Biochemist: One helix alanine stands out at this site, with a serine, a threonine and a tyrosine of the binder gathered around it. It belongs to our target, a hydantoin racemase from Actinomycetes, and the binder is a nanobody.

The target sequence is: MNTPPTRILYQSFTDPAVHQPYLKRLEAYLAEIAAPGVVYEVRGISPADTQLGRLSELRCGVQSVEGIVAAEAEGFDAVLVGHFQDACLYEARTAVDIPVIGHGEASMLQACMLGGRIGLVTLDPVYLPWHREQIARYGLSSRVVDVRAFRLTPDQAVSAYDDESAYQSIKDTFVSLASTMVQESGVDVVMSAGGLFALLSADDHVEVPGALVANPTLLAVRQAEASVAISRAMGTPVSRGGTFARATQQAVDELLTLVKGTR

The starting nanobody is: EVQLVESGGGLVQAGGSLRLSCAASGSIFSEGIVGWYRQAPGKQRVVVASITKNGYIYYSNSVKGRFTISRDNAKNTVYLQMNSLKPEDTAVYYCWLKRNVGRDYWGQGTQVTVSS

In silico complex, binder last:
Amino acid sequence: MNTPPTRILYQSFTDPAVHQPYLKRLEAYLAEIAAPGVVYEVRGISPADTQLGRLSELRCGVQSVEGIVAAEAEGFDAVLVGHFQDACLYEARTAVDIPVIGHGEASMLQACMLGGRIGLVTLDPVYLPWHREQIARYGLSSRVVDVRAFRLTPDQAVSAYDDESAYQSIKDTFVSLASTMVQESGVDVVMSAGGLFALLSADDHVEVPGALVANPTLLAVRQAEASVAISRAMGTPVSRGGTFARATQQAVDELLTLVKGTR
Amino acid sequence: EVQLVESGGGLVQAGGSLRLSCAASGSIFSEGIVGWYRQAPGKQRVVVASITKNGYIYYSNSVKGRFTISRDNAKNTVYLQMNSLKPEDTAVYYCWLKRNVGRDYWGQGTQVTVSS
């Protein structure tokens, strides 16, 4: 019997028209690390998340929900929201009956099994309040104890994929920030708050004395795969009794109509 | 155990039409996504069309505009109306039911052959 593979959508907030080198490398990486019987499909968003701030996160998140509803109809088994800020993660979970995994939530929860005190390095200081809100929302304030910033734009990080000198500079900054978190905050696991550096450094051995350097994309991928199995066994991806109560069809349809009107 | 039984396949000339039906036994039909895959000789089984329990529909690009999927939850049946058939539509067509719990369910398949 030839059983079709488990299909997981990786919803990136990058633009396929602009970010092809990143997207091609991400597709290759996901194919390399996928569990047996699992295939990933990567989709971007247009326009991409190149504007920093809460309004851009809202817009991208709403478009992501549209993509997630479509993915369920298309027969995907799960969606991994490939954006550490987890924009509209909770909202998406109310709209579909397949697992929706947040890159930030999943990687932070998984990191808690790797060490006692987790540190994050995010791209830009503008995200520091976002991550602190996420950490508090997920109940992780005693576990994710420090967040620092590279001071990079997404475009700068992506450009380093073809520039070894730029990569080495970014890596040195990561190691410096992470070492400070080990010294000042007792961090014993460190990871980027996002997939851009994680993919950029995936083939490298990045060392920080005193801490494990975790790959948040790998952690989130493994959680998405586990969540498919768990959902199949339990009959539901999430509880519908509270936070993730099922949205009405009318609420979903109203959102979808709004998104189509902005295209 | 759920069983899915396809009917309506056969031989048709290019430009013609066929309607596939799939009847499901058991009570789980209305809870899932139902649809159709097809498998041409030597190729992978690929999705053709599907419809969620809430009525959201997917069509592959190769059939969009020519095929229409519908479901009748009262009869536990999914239909595929195939118009403007082309030789490249020749394949075994499988009825498919995807649930949140457990495994997917597949019919035994029905042959559709489109002569040039």

How should I read what follows?

Structural biologist: All the structures and binding effects are computed, and none is measured. Numbering runs sequentially along each chain, with no antibody scheme, so that alanine is the target's Ala73. Each step makes mutations in the incumbent, the best nanobody so far, and is compared with it.

Biochemist: What happens with Tyr56 to Gln, Tyr58 to His and Val101 to Pro?

Structural biologist: Predicted binding is weaker. In CDR2, Tyr56 lies against the target's Val69, Val252 and Leu256 and hydrogen-bonds to Asp253, while Tyr58 covers its Ala73 and Glu74. Val101, in CDR3, touches the target's Gly235. The variant has no reliable placement, so its contacts are unknown, but trading both tyrosines for smaller polar residues probably costs hydrophobic contact.

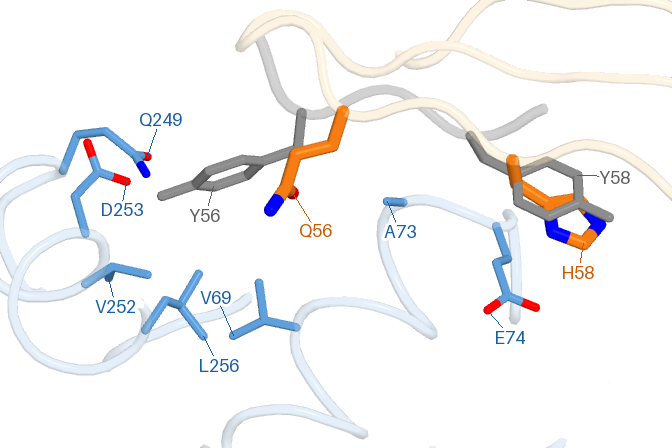
Tyr56 to Gln and Tyr58 to His near target Val69, Ala73 and Glu74, with old side chains gray, new ones orange and target residues blue. In every panel, a dashed line is a polar contact in that particular model; a bond that most other predictions lack is treated as absent in the text.

Biochemist: And Tyr56 to Arg with Lys98 to Asn?

Structural biologist: The modelled interaction gets weaker, and the pose is uncertain. Lys98 in CDR3 forms a salt bridge with the target's Asp77, which neutral asparagine cannot keep. Arginine also brings a charge to the hydrophobic patch under Tyr56. Either could be responsible.

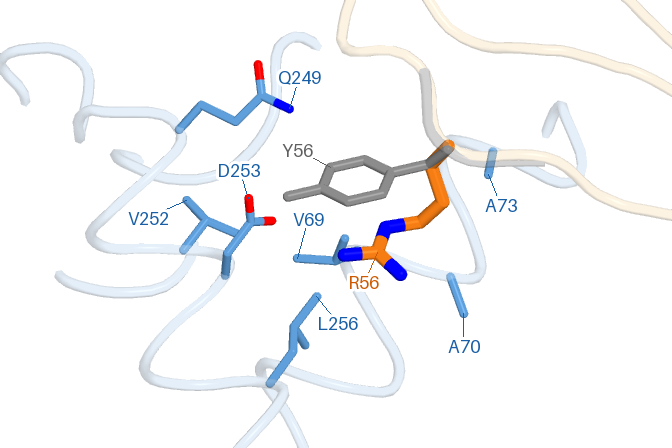
Tyr56 to Arg, overlaid on the earlier pose, with target Val69, Asp253 and Leu256.

Biochemist: What about Tyr58 to Arg, Asn100 to Trp and Val101 to Tyr?

Structural biologist: These give weaker predicted binding. Asn100 and Val101 both rest on the target's Gly235, where two aromatic rings may be hard to fit. Arg58 could in principle pair with the target's Glu74, but no dependable pose emerges to support that.

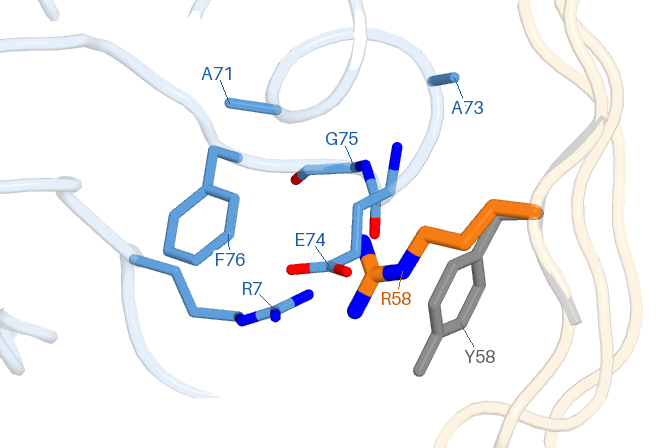
Tyr58 to Arg, superimposed on the earlier pose, beside target Ala73, Glu74 and Phe76.

Biochemist: Next is Ser50 to Asp with Tyr56 to Ser.

Structural biologist: Binding is predicted to be weaker, with the placement unresolved. Ser50 in CDR2 hydrogen-bonds to the backbone of the target's Ala73. Aspartate would put a negative charge near the target's Glu74, and Ser56 is probably too short to cover the patch the ring occupies.

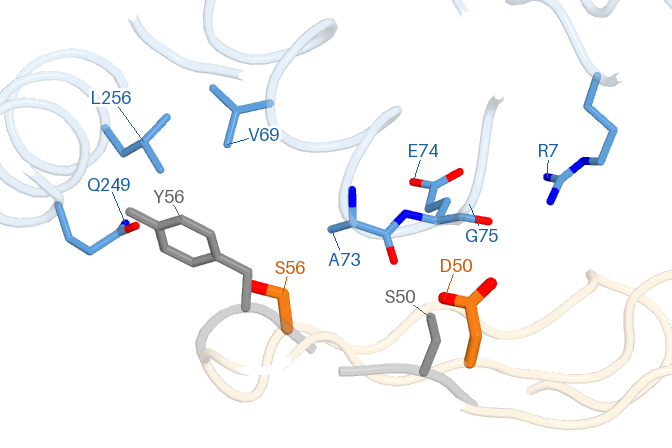
Tyr56 to Ser and Ser50 to Asp, with target Val69, Ala73 and Glu74.

Biochemist: How do Asn54 to Lys and Tyr56 to Phe fare?

Structural biologist: The modelled interaction weakens. Asn54 in CDR2 touches the target's Gln249, and lysine is longer and charged. Phenylalanine keeps the ring but lacks the hydroxyl that reaches the target's Asp253. With two mutations and no trustworthy pose, we cannot conclude that the hydroxyl is needed.

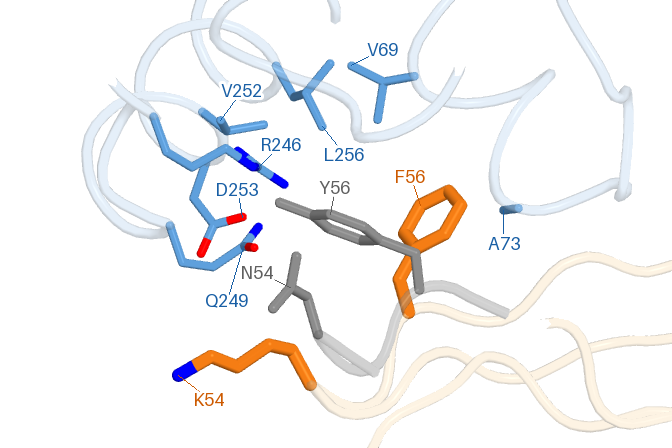
Tyr56 to Phe and Asn54 to Lys near target Gln249, Asp253 and Leu256.

Biochemist: And Lys98 to His with Val101 to Thr?

Structural biologist: Predicted binding comes out weaker, and the docking is unclear. Histidine is shorter than lysine and mostly neutral, so it is a doubtful partner for the target's Asp77. Threonine keeps valine's shape beside the target's Gly235 but adds polarity, and its effect cannot be separated out.

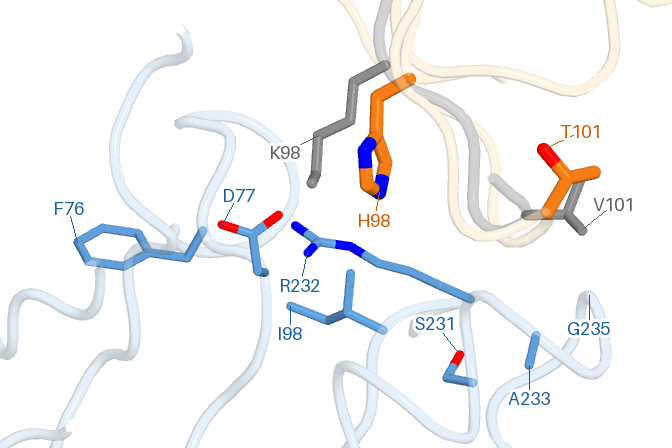
Lys98 to His and Val101 to Thr, with target Asp77, Arg232 and Gly235.

Biochemist: What does Lys53 to Arg do together with Val101 to Tyr?

Structural biologist: The pair makes the modelled interaction weaker. Lys53 in CDR2 has a salt bridge to the target's Asp97, and arginine retains the charge for it. Tyr101 appears in a weaker variant again, but never alone, and there is no settled pose to explain the result.

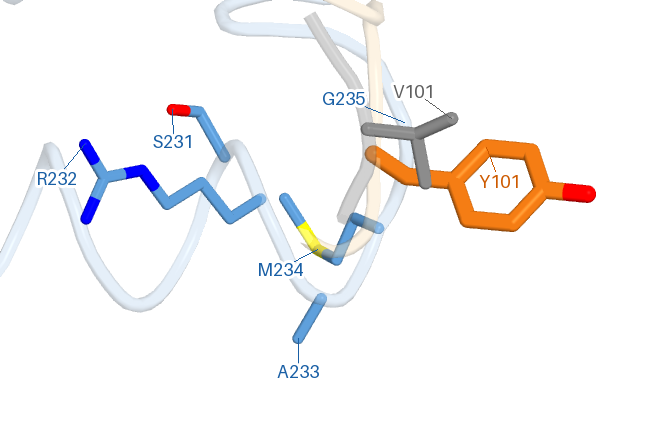
Val101 to Tyr beside the target stretch from Ser231 to Gly235.

Biochemist: Take Lys53 to His with Tyr56 to Lys.

Structural biologist: Weaker binding is predicted, without a credible arrangement of the complex. His53 would probably give up the salt bridge to the target's Asp97. Lys56 might reach the target's Asp253, but a flexible chain is a poor substitute for a ring against valine and leucine.

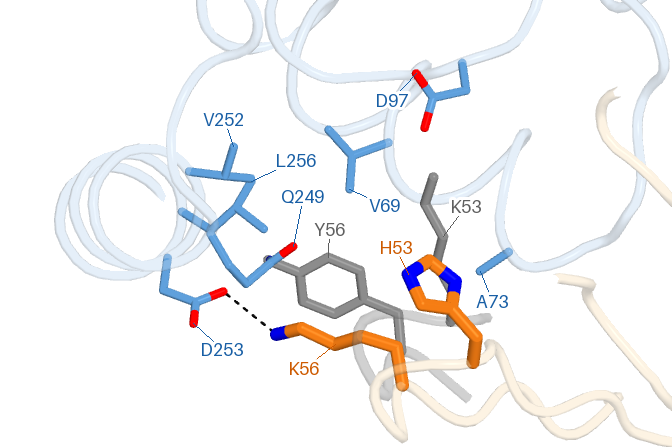
Tyr56 to Lys and Lys53 to His, with target Val69, Asp97 and Asp253.

Biochemist: What of Thr52 to Arg and Tyr56 to Gly?

Structural biologist: Here the modelled interaction is weaker, and its geometry is in doubt. Thr52 in CDR2 sits against the target's Ala73, where arginine may be too large. Glycine removes the side chain at 56 altogether, presumably leaving the hydrophobic patch uncovered.

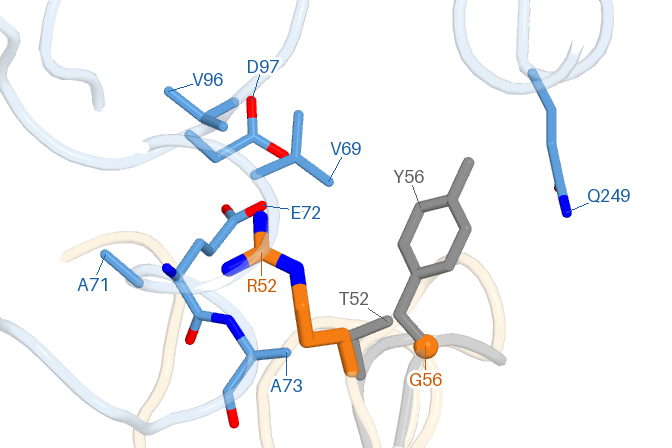
Tyr56 to Gly and Thr52 to Arg, laid over the earlier pose, near target Val69, Glu72 and Ala73.

Biochemist: And Ile33 to Leu with Tyr58 to Asp?

Structural biologist: Predicted binding gets weaker, so the starting nanobody is still the incumbent. Ile33 in CDR1 leans on the target's Glu72, and leucine is a mild substitution. Asp58 swaps a ring for a negative charge beside the target's Glu74. Repulsion is plausible, though the variant cannot be placed with confidence.

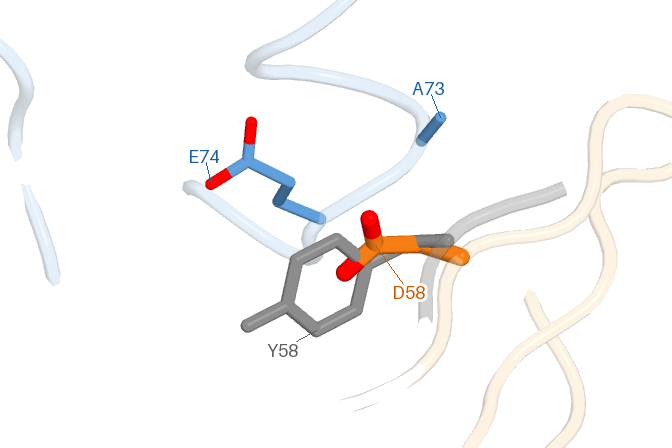
Tyr58 to Asp next to target Ala73 and Glu74.

Biochemist: What comes of Asn100 to Gln and Val101 to Arg?

Structural biologist: The modelled interaction gets much stronger. The old residues touch only the target's Gly235. Gln100 keeps that contact and, being one carbon longer, also reaches the target's Asp97 with a hydrogen bond. Arg101 lies along the target's Met234 and Gly235 and hydrogen-bonds to the backbone of Ala233 and Met234. The added polar contacts probably explain the gain, though neither mutation can be credited alone. Both carry forward in the new incumbent.

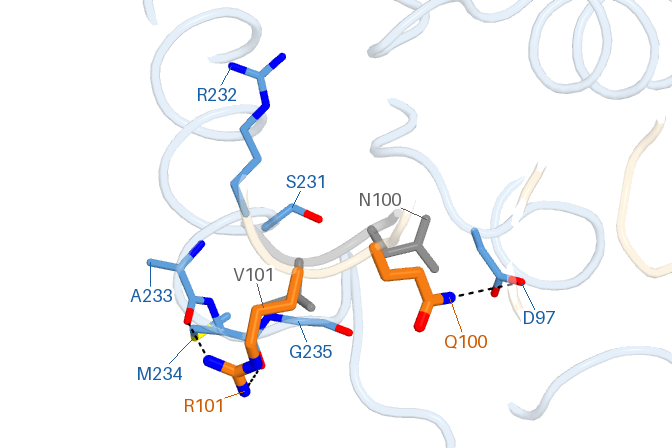
Asn100 to Gln and Val101 to Arg, with target Asp97, Ala233, Met234 and Gly235.

Biochemist: On that background, what about Tyr56 to Glu and Lys98 to Gly?

Structural biologist: Predicted binding is far weaker, with no convincing pose. In the incumbent, Tyr56 covers its hydrophobic patch and hydrogen-bonds to the target's Gln249 and Asp253. Glutamate could repel that aspartate, while Gly98 cannot form the salt bridge to the target's Asp77.

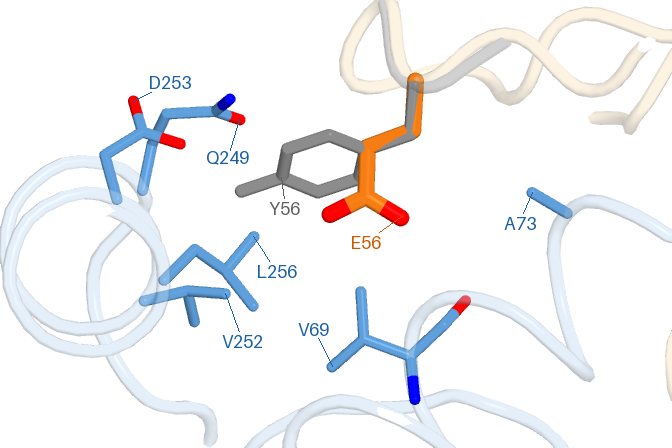
Tyr56 to Glu, overlaid on the earlier pose, near target Gln249, Asp253 and Leu256.

Biochemist: And Ser50 to Ile with Gly102 to Gln?

Structural biologist: The modelled interaction becomes much weaker, and the placement is unreliable. Isoleucine has no hydroxyl to offer the backbone of the target's Ala73. Gly102 makes a main-chain hydrogen bond with the target's Arg232, and adding a side chain may disturb that turn of CDR3. The incumbent stays.

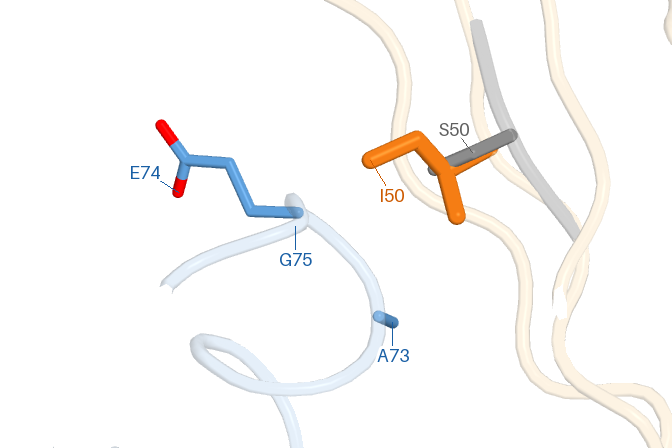
Ser50 to Ile, superimposed on the earlier pose, beside target Ala73, Glu74 and Gly75.

Biochemist: What happens with Asn54 to Gly, Arg99 to Leu and Arg101 to Gly?

Structural biologist: Predicted binding is stronger, and all three are kept. Asn54 has a hydrogen bond to the target's Gln249, which Gly54 only grazes. Position 99 makes no lasting target contact either way. Gly101 gives up the arginine's contacts, but its backbone hydrogen-bonds to the target's Ser231 and Arg232, taking over the Arg232 bond from Gly102.

The pose also shifts. Val47 meets the target's Glu74, and Tyr56 gains its Ala70 but loses the bond to Asp253. Lys53 comes near the target's like-charged Arg246. Glycine's flexibility may let the loops settle better, but this mix of gains and losses doesn't single out a cause.

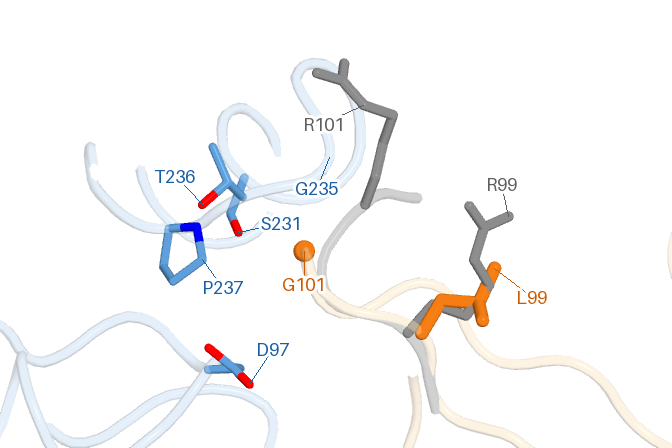
Arg101 to Gly and Arg99 to Leu, with the old binder laid onto the new pose, near target Asp97, Ser231 and Gly235.

Biochemist: Which design is best overall?

Structural biologist: That one, which differs from the start by Asn54 to Gly, Arg99 to Leu, Asn100 to Gln and Val101 to Gly. Its predicted binding is far stronger than the starting nanobody's, and its modelled interface is moderately confident.

Its sequence is: EVQLVESGGGLVQAGGSLRLSCAASGSIFSEGIVGWYRQAPGKQRVVVASITKGGYIYYSNSVKGRFTISRDNAKNTVYLQMNSLKPEDTAVYYCWLKLQGGRDYWGQGTQVTVSS

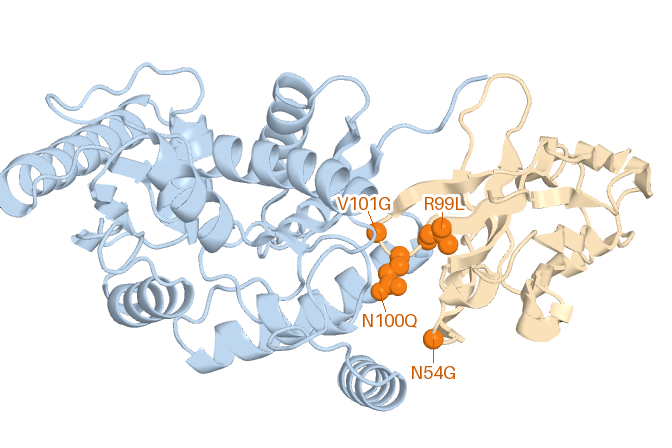
The whole final complex, with the target pale blue, the binder pale orange and the side chains that differ from the start as orange spheres.

Biochemist: So what does this target want from a binder?

Structural biologist: The predictions favor keeping CDR2 against the helix that carries the target's Ala73, with a small hydrogen-bonding side chain at binder position 50, a compact threonine at 52 and tyrosines at 56 and 58. Tyr56 seems to matter mainly for covering the target's Val69, Ala70 and Leu256, since the best design does without its Asp253 bond. Lys53 and Lys98 supply positive charges for the target's Asp97 and Asp77, while Trp96 and Trp106 rest on its Gly75 and Pro4.

The gains come with changes around the CDR3 tip. There the predictions favor glutamine at 100, reaching the target's Asp97, and a residue at 101 that hydrogen-bonds to the target's 231 to 234 stretch, through either an arginine side chain or a glycine backbone.

They argue against replacing either tyrosine, removing those positive charges, placing acids near the target's Glu74 or Asp253, and putting aromatic rings at 100 or 101. Every mutation comes in company, so these preferences are inferences about individual positions.